Reading an antibody interface with an Enterococcus antitoxin

A single tryptophan, the only one in the target sequence, sits among methionines and tyrosines on a mostly helical surface edged with charged side chains. That surface belongs to an antitoxin epsilon/PezA domain-containing protein from Enterococcus, and the binder is an antibody Fv. Every structure and binding effect described here comes from a prediction model, so each is a plausible guess and none is a measurement.

The target, possibly one domain of the protein: MDYKIDYELTAKIEIINEFSYGIYNRLLNYILNNGIDKNGSNLYSAILSTLRRMLSIDLFSYNRGELDKMLIYWKNMNQYINEITDKVKTQPV

The starting design: VH: QVQLVQSGAEVKKPGASVKVSCKAFGYTFTGSDIHWVRQAPGQGLEWVGWINANSGETNYAQKFQGRVTMTRDTSISTAYMELSRLRSDDTAVYYCARGPMGLQGFDIWGQGTMVTVSS VL: DIQMTQSPSSVSASVGDRVTIACRASESIIFFLNWYQQRPGKAPQLLIYAANELESGVPSRFSGSGSGTDFTLTINSLQPEDFATYYCQQELSETGTFGGGTKLEIK

Predicted complex (target, then binder):
């Protein structure tokens, strides 16, 4: 019996996982290394909390459209984090 | 088809409680938050709170702390919002909405449940 | 708490017009800003998320812009079905605060 595996969805999930954990760790490391004032601390704490909740999502429960929205979210977050950390890319594994 | 279906309209007296249900269809219920938003007649949208359908963790707007309880039953893909010690200014349409863990908007909304509080 | 202020509260326009609606946050919400359309007697519908990302099935005449505290919804070439109330919403914090709404009426 041949099952049709949607390799495009699986590849998308792998990209989201790698990208999202990289972004989260980059922000966390930036905060730890640079220290931020009280006002910046509140903003970054809110972002970290939200990112942790996003990382807890079971991506295998998502359809293509939902995964596409996830990719857009992480792309936008990556751009923002790069701008505040002065980095041009997430380091590959 | 992805949808959220809510329980029917309720008429309550001041001091009572109301419990509104929100049943999910066509997607994995535990993969998102369920938000509750209300709208008084002729007024704007007011966020009440969310529940994580997987963990049951909740977060309530400060205005509703102590009066609202959100729960869910994952075996029937249903979220609930209970509002206690009702008063006339709680009269509103109560919506449930799906939000993938915040930050991507509420992409699916229930049809709304009218709750009328009158003496 | 983050407060969201919409302006104008109402606007009159004709079919074919270009309309802009503003939304201001009391503190930076980065790009965590959503726009909703609500037709009379209906639930709200998501138009735009993350400030400028168009929800699936939403016509390209809708667009969003802005970041930080100041955001704009633009509707190019208004159609009859666009006369509705529009809400912005911040989603940075775990709360989901809405703006007061903007009613778009036919002139």
């Amino acid at each position: 019996m041949d099952y049709k595996i949607d390799y495009e969805l699986t590849a998308k999930i792998e990209i989201i996982n790698e990208f999202s954990y990289g972004i989260y760790n980059r922000l966390l490391n930036y905060i730890l290394n640079n220290g931020i004032d009280k006002n910046g601390s509140n903003l970054y704490s809110a972002i970290l909390s939200t990112l942790r909740r996003m990382l807890s999502i079971d991506l295998f429960s998502y359809n293509r459209g939902e995964l596409d929205k996830m990719l857009i979210y992480w792309k936008n977050m990556n751009q923002y984090i790069n701008e505040i950390t002065d980095k041009v890319k997430t380091q590959p594994v | 088809q992805v949808q959220l279906v809510q329980s029917g309209a309720e008429v309550k007296k001041p001091g009572a409680s109301v419990k509104v249900s929100c049943k999910a269809f066509g997607y994995t219920f535990t993969g998102s938050d369920i938000h509750w938003v209300r709208q008084a007649p002729g007024q704007g949208l007011e966020w009440v709170g969310w529940i994580n359908a997987n963990s049951g963790e909740t977060n309530y707007a400060q205005k509703f702390q102590g009066r609202v309880t959100m729960t869910r039953d994952t075996s029937i893909s249903t979220a609930y919002m209970e509002l206690s010690r009702l008063r006339s200014d709680d009269t509103a349409v109560y919506y449930c909405a799906r939000g993938p863990m915040g930050l991507q908007g509420f992409d699916i909304w229930g049809q709304g449940t009218m709750v009328t509080v009158s003496s | 708490d983050i407060q969201m202020t919409q302006s104008p509260s109402s606007v009159s326009a004709s079919v074919g017009d270009r309309v802009t609606i503003a939304c201001r946050a009391s503190e930076s919400i980065i790009f965590f800003l959503n726009w909703y359309q609500q037709r009379p007697g209906k639930a709200p519908q998501l138009l735009i998320y993350a400030a400028n990302e168009l929800e699936s099935g939403v016509p390209s005449r809708f667009s969003g812009s802005g970041s930080g505290t100041d955001f704009t919804l633009t509707i190019n070439s208004l159609q009859p079905e666009d006369f509705a109330t529009y809400y912005c919403q911040q989603e940075l914090s775990e709360t989901g605060t809405f703006g007061g709404g903007t009613k778009l009426e036919i002139k």

Antibody residues carry H: for the heavy chain or L: for the light chain, and target residues have no prefix. Numbering is sequential along each chain. Each variant is made from, and compared with, the best design so far, called the reference.

What happens with H:Met101→Ile, in CDR-H3? Predicted affinity increases, and this variant becomes the reference. The methionine lies against Met54 and Ile57, whereas the isoleucine keeps Ile57 and adds a backbone hydrogen bond to Tyr62. Nearby, H:Leu103 leaves Thr50 for Lys69 and Met70. A branched, less flexible side chain may help seat the whole loop while remaining hydrophobic enough for this patch.

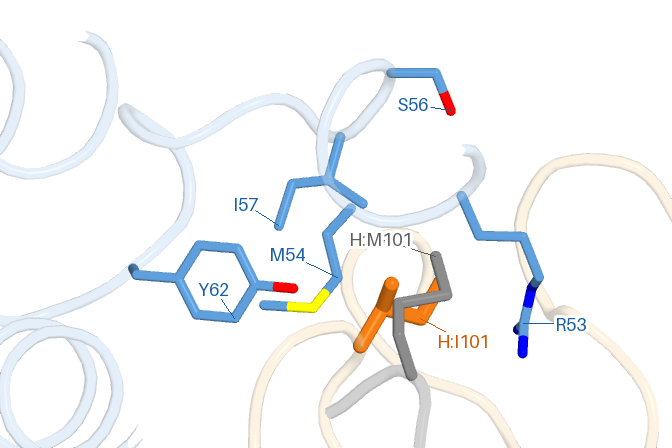
H:Met101→Ile near Met54, Ile57 and Tyr62, with the old side chain in gray, the new one in orange and target residues in blue. Throughout, dashed lines are the polar contacts of just the one model drawn; the discussion ignores those that don't recur across predictions.

How does L:Glu53→Phe fare in CDR-L2? It is predicted to bind worse, so the glutamate stays. The ring rests on Asn76 instead of Ile72, the pose shifts, and H:Leu103 loses its packing against Lys69 and Met70. Making room for a rigid ring here seems to cost contacts elsewhere.

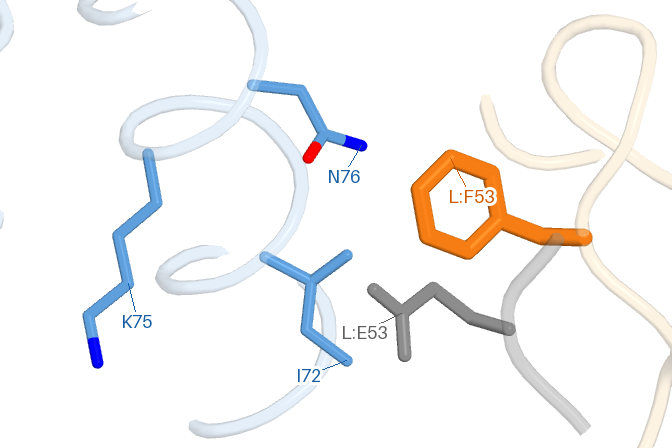
L:Glu53→Phe beside Ile72, Lys75 and Asn76.

Does moving a branch point matter, as in the CDR-L1 mutation L:Ile30→Leu? Predicted affinity is about the same, and the reference keeps isoleucine. Both side chains nestle against Leu43 and Tyr80, so this hydrophobic patch appears to accept either shape.

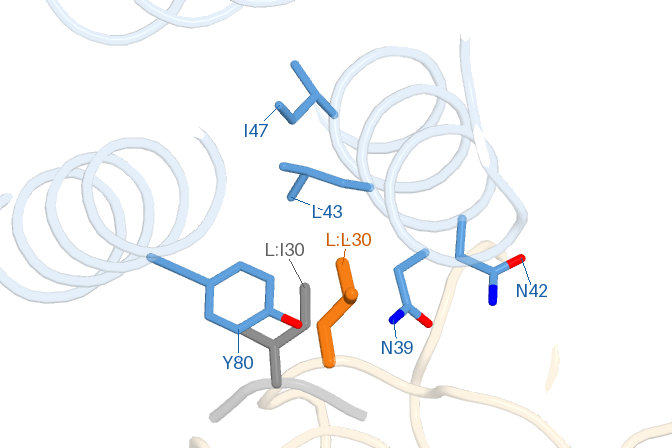
L:Ile30→Leu with Leu43, Ile47 and Tyr80.

What should we expect from H:Asp33→Ser, in CDR-H1? Predicted affinity decreases, and the mutation is dropped. The aspartate forms a salt bridge with Arg53, which a short, neutral serine cannot do. Losing that charge pair is the likely cause, although the variant's placement is too uncertain to show any new contacts.

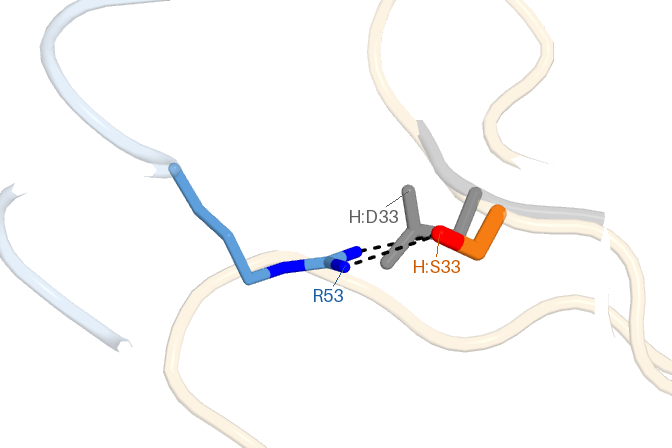
H:Asp33→Ser opposite Arg53.

And if H:Asn52→Gln in CDR-H2, H:Leu103→Ile in CDR-H3 and L:Glu55→Trp in CDR-L2 come together? The variant is predicted to bind far worse, and none is kept. In the reference, H:Asn52 only grazes Arg53, H:Leu103 lies against Glu66, Lys69 and Met70, and L:Glu55 makes a salt bridge with Lys69. Afterward there is no dependable arrangement to inspect. The missing charge is one suspect, but three simultaneous changes leave the blame unassigned.

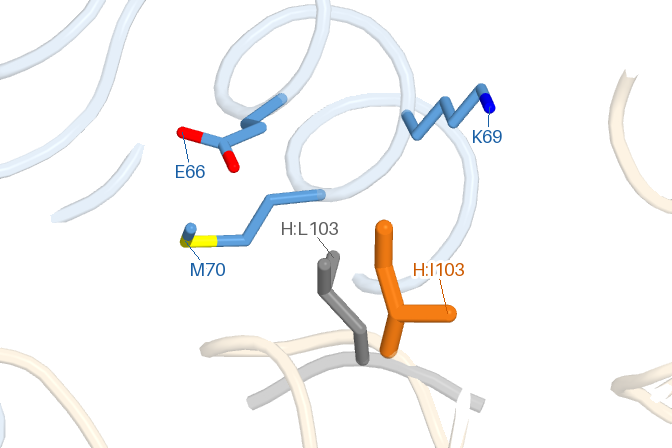
H:Leu103→Ile among Glu66, Lys69 and Met70.

What, then, does L:Glu55→Tyr do by itself? Predicted affinity decreases sharply, and the reference stands. Tyrosine cannot replace the salt bridge to Lys69, and the complex is no longer modelled with confidence. A single aromatic replacement here is therefore enough for a large predicted loss, probably through lost charge, added bulk or both.

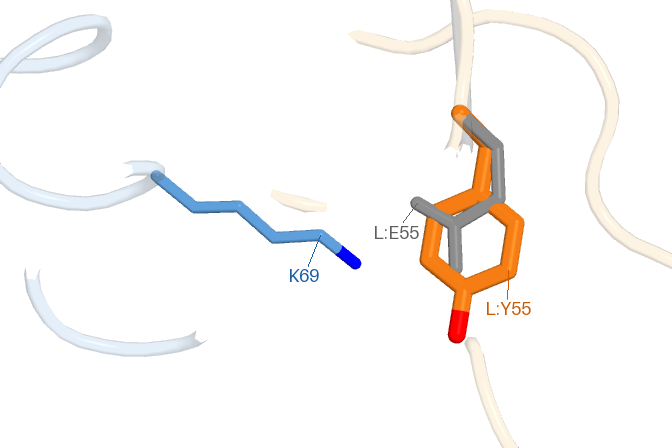
L:Glu55→Tyr near Lys69, with the variant laid onto the reference pose.

How is a tyrosine received on the heavy chain, with H:Asp33→Tyr? This variant is predicted to bind much worse and is set aside. The charge that paired with Arg53 is gone, and no reliable pose emerges. Serine and tyrosine both remove the acid, so the heavier penalty for tyrosine may reflect crowding as well.

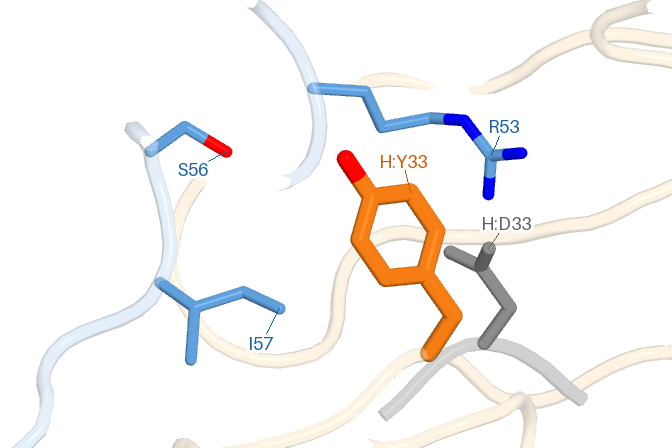
H:Asp33→Tyr alongside Arg53, Ser56 and Ile57.

What follows from shortening a CDR-L2 side chain with L:Glu53→Ser? Predicted affinity hardly moves, so the reference is unchanged. Serine gives up the contact with Ile72 and finds no lasting partner. Elsewhere, H:Glu57 gains a salt bridge with Arg52 while H:Trp50 comes away from Arg53. Unlike its neighbor L:Glu55, this glutamate appears dispensable: acids in the same loop need not be equally valuable.

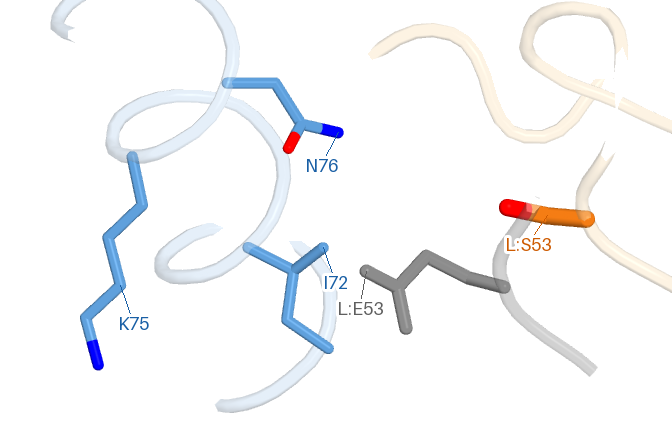
L:Glu53→Ser next to Ile72, Lys75 and Asn76.

Where would you place a variant combining H:Asn52→Tyr, L:Glu55→Trp and, in CDR-L3, L:Glu94→Thr? Its predicted affinity decreases greatly, and it is not carried forward. In the reference, L:Glu94 hydrogen-bonds to Ser49 and both leans on Arg53 and pairs with its charge. L:Glu55 pairs with Lys69, and H:Asn52 brushes Arg53. The variant cannot be placed with any certainty. Removing acidic partners from two basic residues is a plausible explanation, though the individual shares are unknown.

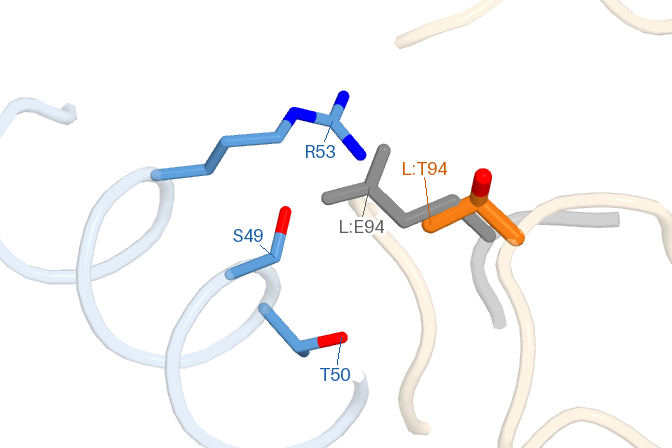
L:Glu94→Thr with Ser49, Thr50 and Arg53, the variant superimposed on the reference pose.

What about reversing a charge in CDR-H3, with H:Asp107→Arg? The result is predicted to bind far worse, and the aspartate remains. It forms a salt bridge with Lys69 in the starting design but only just reaches it in the reference, and the arginine variant has no trustworthy pose. So faint a contact does not explain so large a loss. Arginine may repel the lysine or disturb the base of the loop.

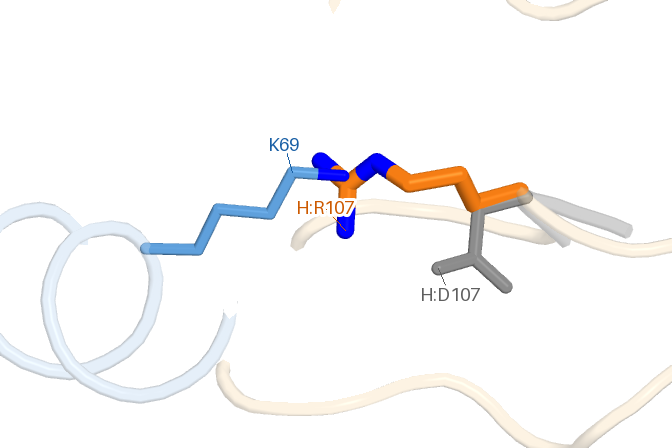
H:Asp107→Arg near Lys69, with the variant overlaid on the reference pose.

Suppose three side chains grow, with H:Thr28→His and H:Gly31→Asp in CDR-H1 and L:Ser28→Trp in CDR-L1: which way does it go? Predicted affinity stays roughly level, and the reference is retained. H:His28 has only a glancing contact with Ser61, where threonine packed. H:Asp31 exchanges a backbone hydrogen bond to Tyr62 for packing against Ile57 and Tyr62. L:Trp28, replacing a serine with no regular partner, rests on Asn39 and makes a backbone hydrogen bond to Asn42. Salt bridges also appear from H:Glu57 to Arg52 and from L:Glu27 to Lys38, while H:Trp50 leaves Arg53. New contacts need not add up to better predicted binding.

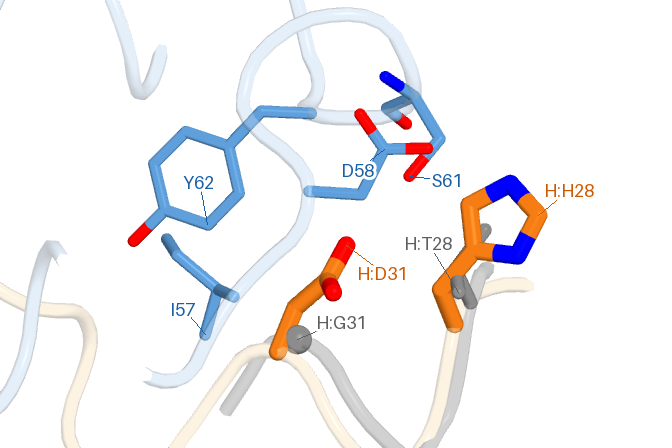
H:Gly31→Asp and H:Thr28→His with Ile57, Asp58, Ser61 and Tyr62.

What does a proline do inside CDR-H3, as H:Gln104→Pro? The variant is predicted to bind better and takes over as the reference. Glutamine lies against Tyr73. Proline keeps that contact and adds both packing and a backbone hydrogen bond with Lys69, although H:Trp50 loses touch with Arg53. Because its ring restricts the backbone, proline may hold the loop in a shape that suits this helix.

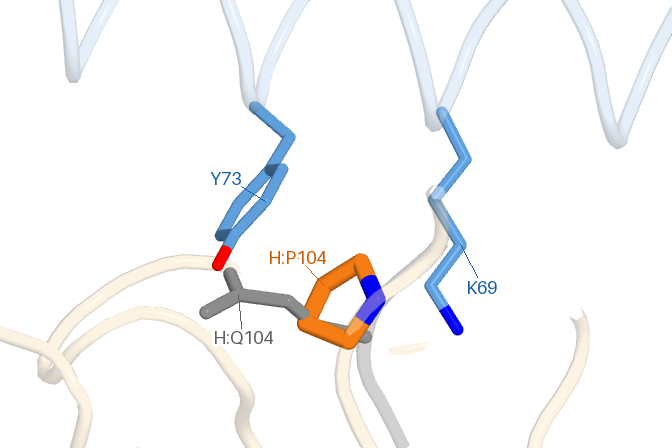
H:Gln104→Pro beside Lys69 and Tyr73.

How do the light-chain mutations L:Ile30→Met, L:Phe31→Thr and L:Glu55→Asp work out together? Predicted affinity decreases, and all three are left behind. Methionine still meets Leu43 and Tyr80, and aspartate still pairs with Lys69. In CDR-L1, however, threonine keeps none of the phenylalanine's contacts with Asn76, Met77 and Tyr80. H:Pro104 also loses its hold on Lys69. The missing ring is the most visible loss, but no variant tests it alone.

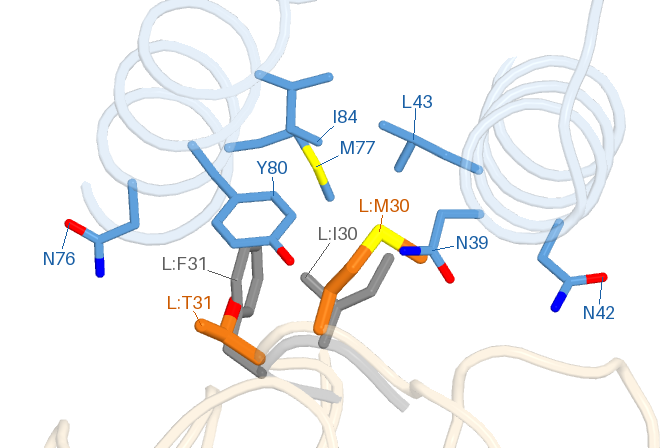
L:Ile30→Met and L:Phe31→Thr facing Leu43, Asn76, Met77 and Tyr80.

What comes of adding a small side chain to CDR-H3 with H:Gly102→Ser? There is a large decrease in predicted affinity, so glycine stays. The glycine lightly touches Thr50, Met54, Met70, Tyr73 and Trp74, the lone tryptophan. Serine presses against Met54 and Met70, but H:Ile101 loses its backbone hydrogen bond to Tyr62, and H:Pro104 loses both its bond and its packing with Lys69. The loop apparently needs glycine's small size or backbone freedom to sit properly.

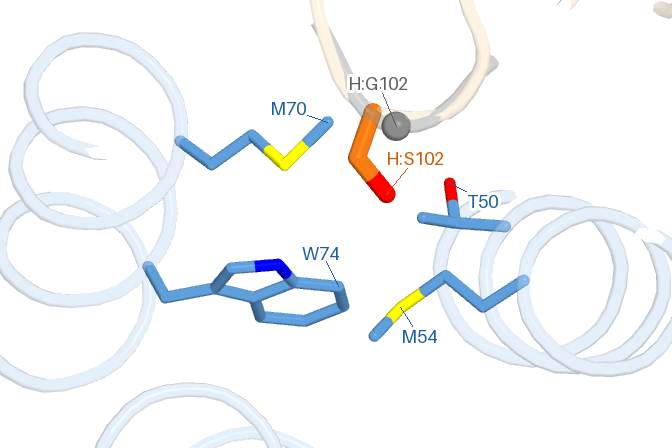
H:Gly102→Ser amid Thr50, Met54, Met70 and Trp74.

And an acid at that position, H:Gly102→Asp? It too is predicted to bind far worse, leaving the reference in place. Glycine's light contacts give way to a complex with no well-defined pose. Aspartate presumably meets the same constraint as serine, with the extra cost of burying a charge among methionines.

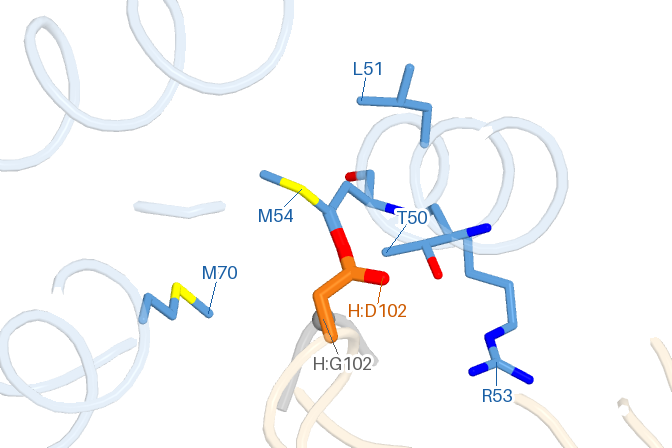
H:Gly102→Asp with Thr50, Leu51, Arg53, Met54 and Met70.

What is your guess for H:Gly31→Thr in CDR-H1, H:Glu57→Ile in CDR-H2 and L:Glu53→Leu in CDR-L2? Predicted affinity increases, and all three enter the reference. H:Thr31 trades the backbone hydrogen bond to Tyr62 for packing against Ile57, Ser61 and Tyr62. L:Leu53 lies across Ile72, Tyr73 and Asn76, where glutamate touched Ile72 and hydrogen-bonded to Asn76. Neither H:Glu57 nor H:Ile57 has a consistent target contact here. H:Gly26 gains a backbone hydrogen bond to Asn63, H:Thr28 bonds to the backbone of Ser61, and H:Arg98 replaces H:Leu103 against Glu66, while H:Pro104 lets go of Lys69. Broader packing may explain the gain, but no single mutation can claim it.

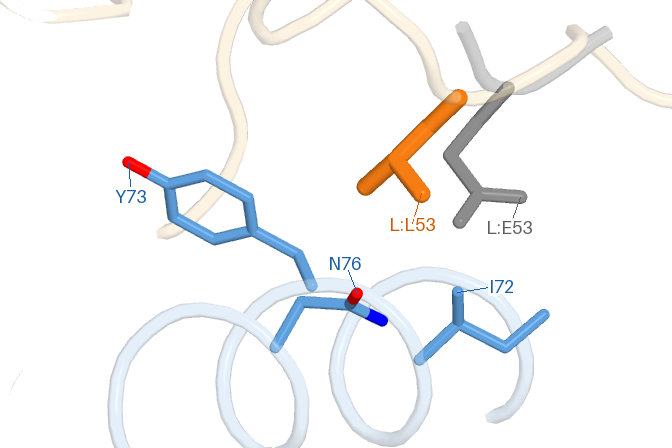
L:Glu53→Leu with Ile72, Tyr73 and Asn76.

That variant is the best of the series. It carries H:Gly31→Thr, H:Glu57→Ile, H:Met101→Ile, H:Gln104→Pro and L:Glu53→Leu, and is predicted to bind far better than the starting design, with a confidently modelled interface.

Its sequence: VH: QVQLVQSGAEVKKPGASVKVSCKAFGYTFTTSDIHWVRQAPGQGLEWVGWINANSGITNYAQKFQGRVTMTRDTSISTAYMELSRLRSDDTAVYYCARGPIGLPGFDIWGQGTMVTVSS VL: DIQMTQSPSSVSASVGDRVTIACRASESIIFFLNWYQQRPGKAPQLLIYAANLLESGVPSRFSGSGSGTDFTLTINSLQPEDFATYYCQQELSETGTFGGGTKLEIK

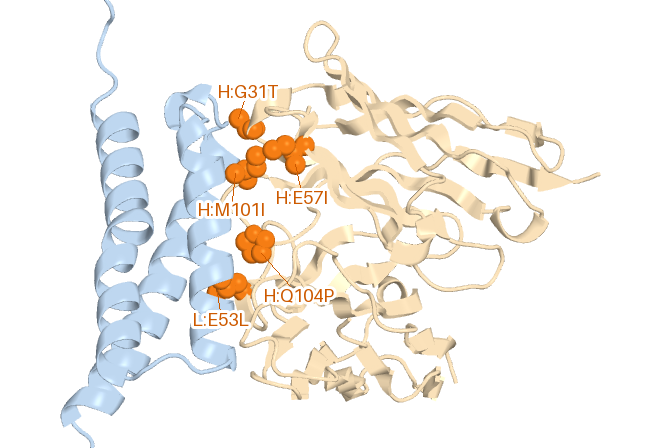
The whole final complex, with the target in pale blue, the binder in pale orange and side chains that differ from the start as orange spheres.

So what does this target want from a binder? The predictions favor a compact, largely hydrophobic CDR-H3: H:Ile101 against Met54 and Ile57, H:Gly102 close enough in the final design for a backbone hydrogen bond to Trp74, H:Leu103 against Lys69 and Met70, and H:Pro104 against Tyr73. Around it they favor matched charges, especially H:Asp33 opposite Arg53 and L:Glu55 opposite Lys69, with H:Asp107 retained. H:Arg98 pairs with Glu66, though no variant tests it.

Farther out, the predictions accept isoleucine or leucine at L:30. On the weaker evidence of combined mutations, they favor a ring at L:31 against Met77 and Tyr80, threonine at H:31 and leucine at L:53. They argue against replacing H:Gly102, even with serine, removing the acid at H:33, placing a positive charge at H:107, or putting an aromatic ring at L:53 or L:55.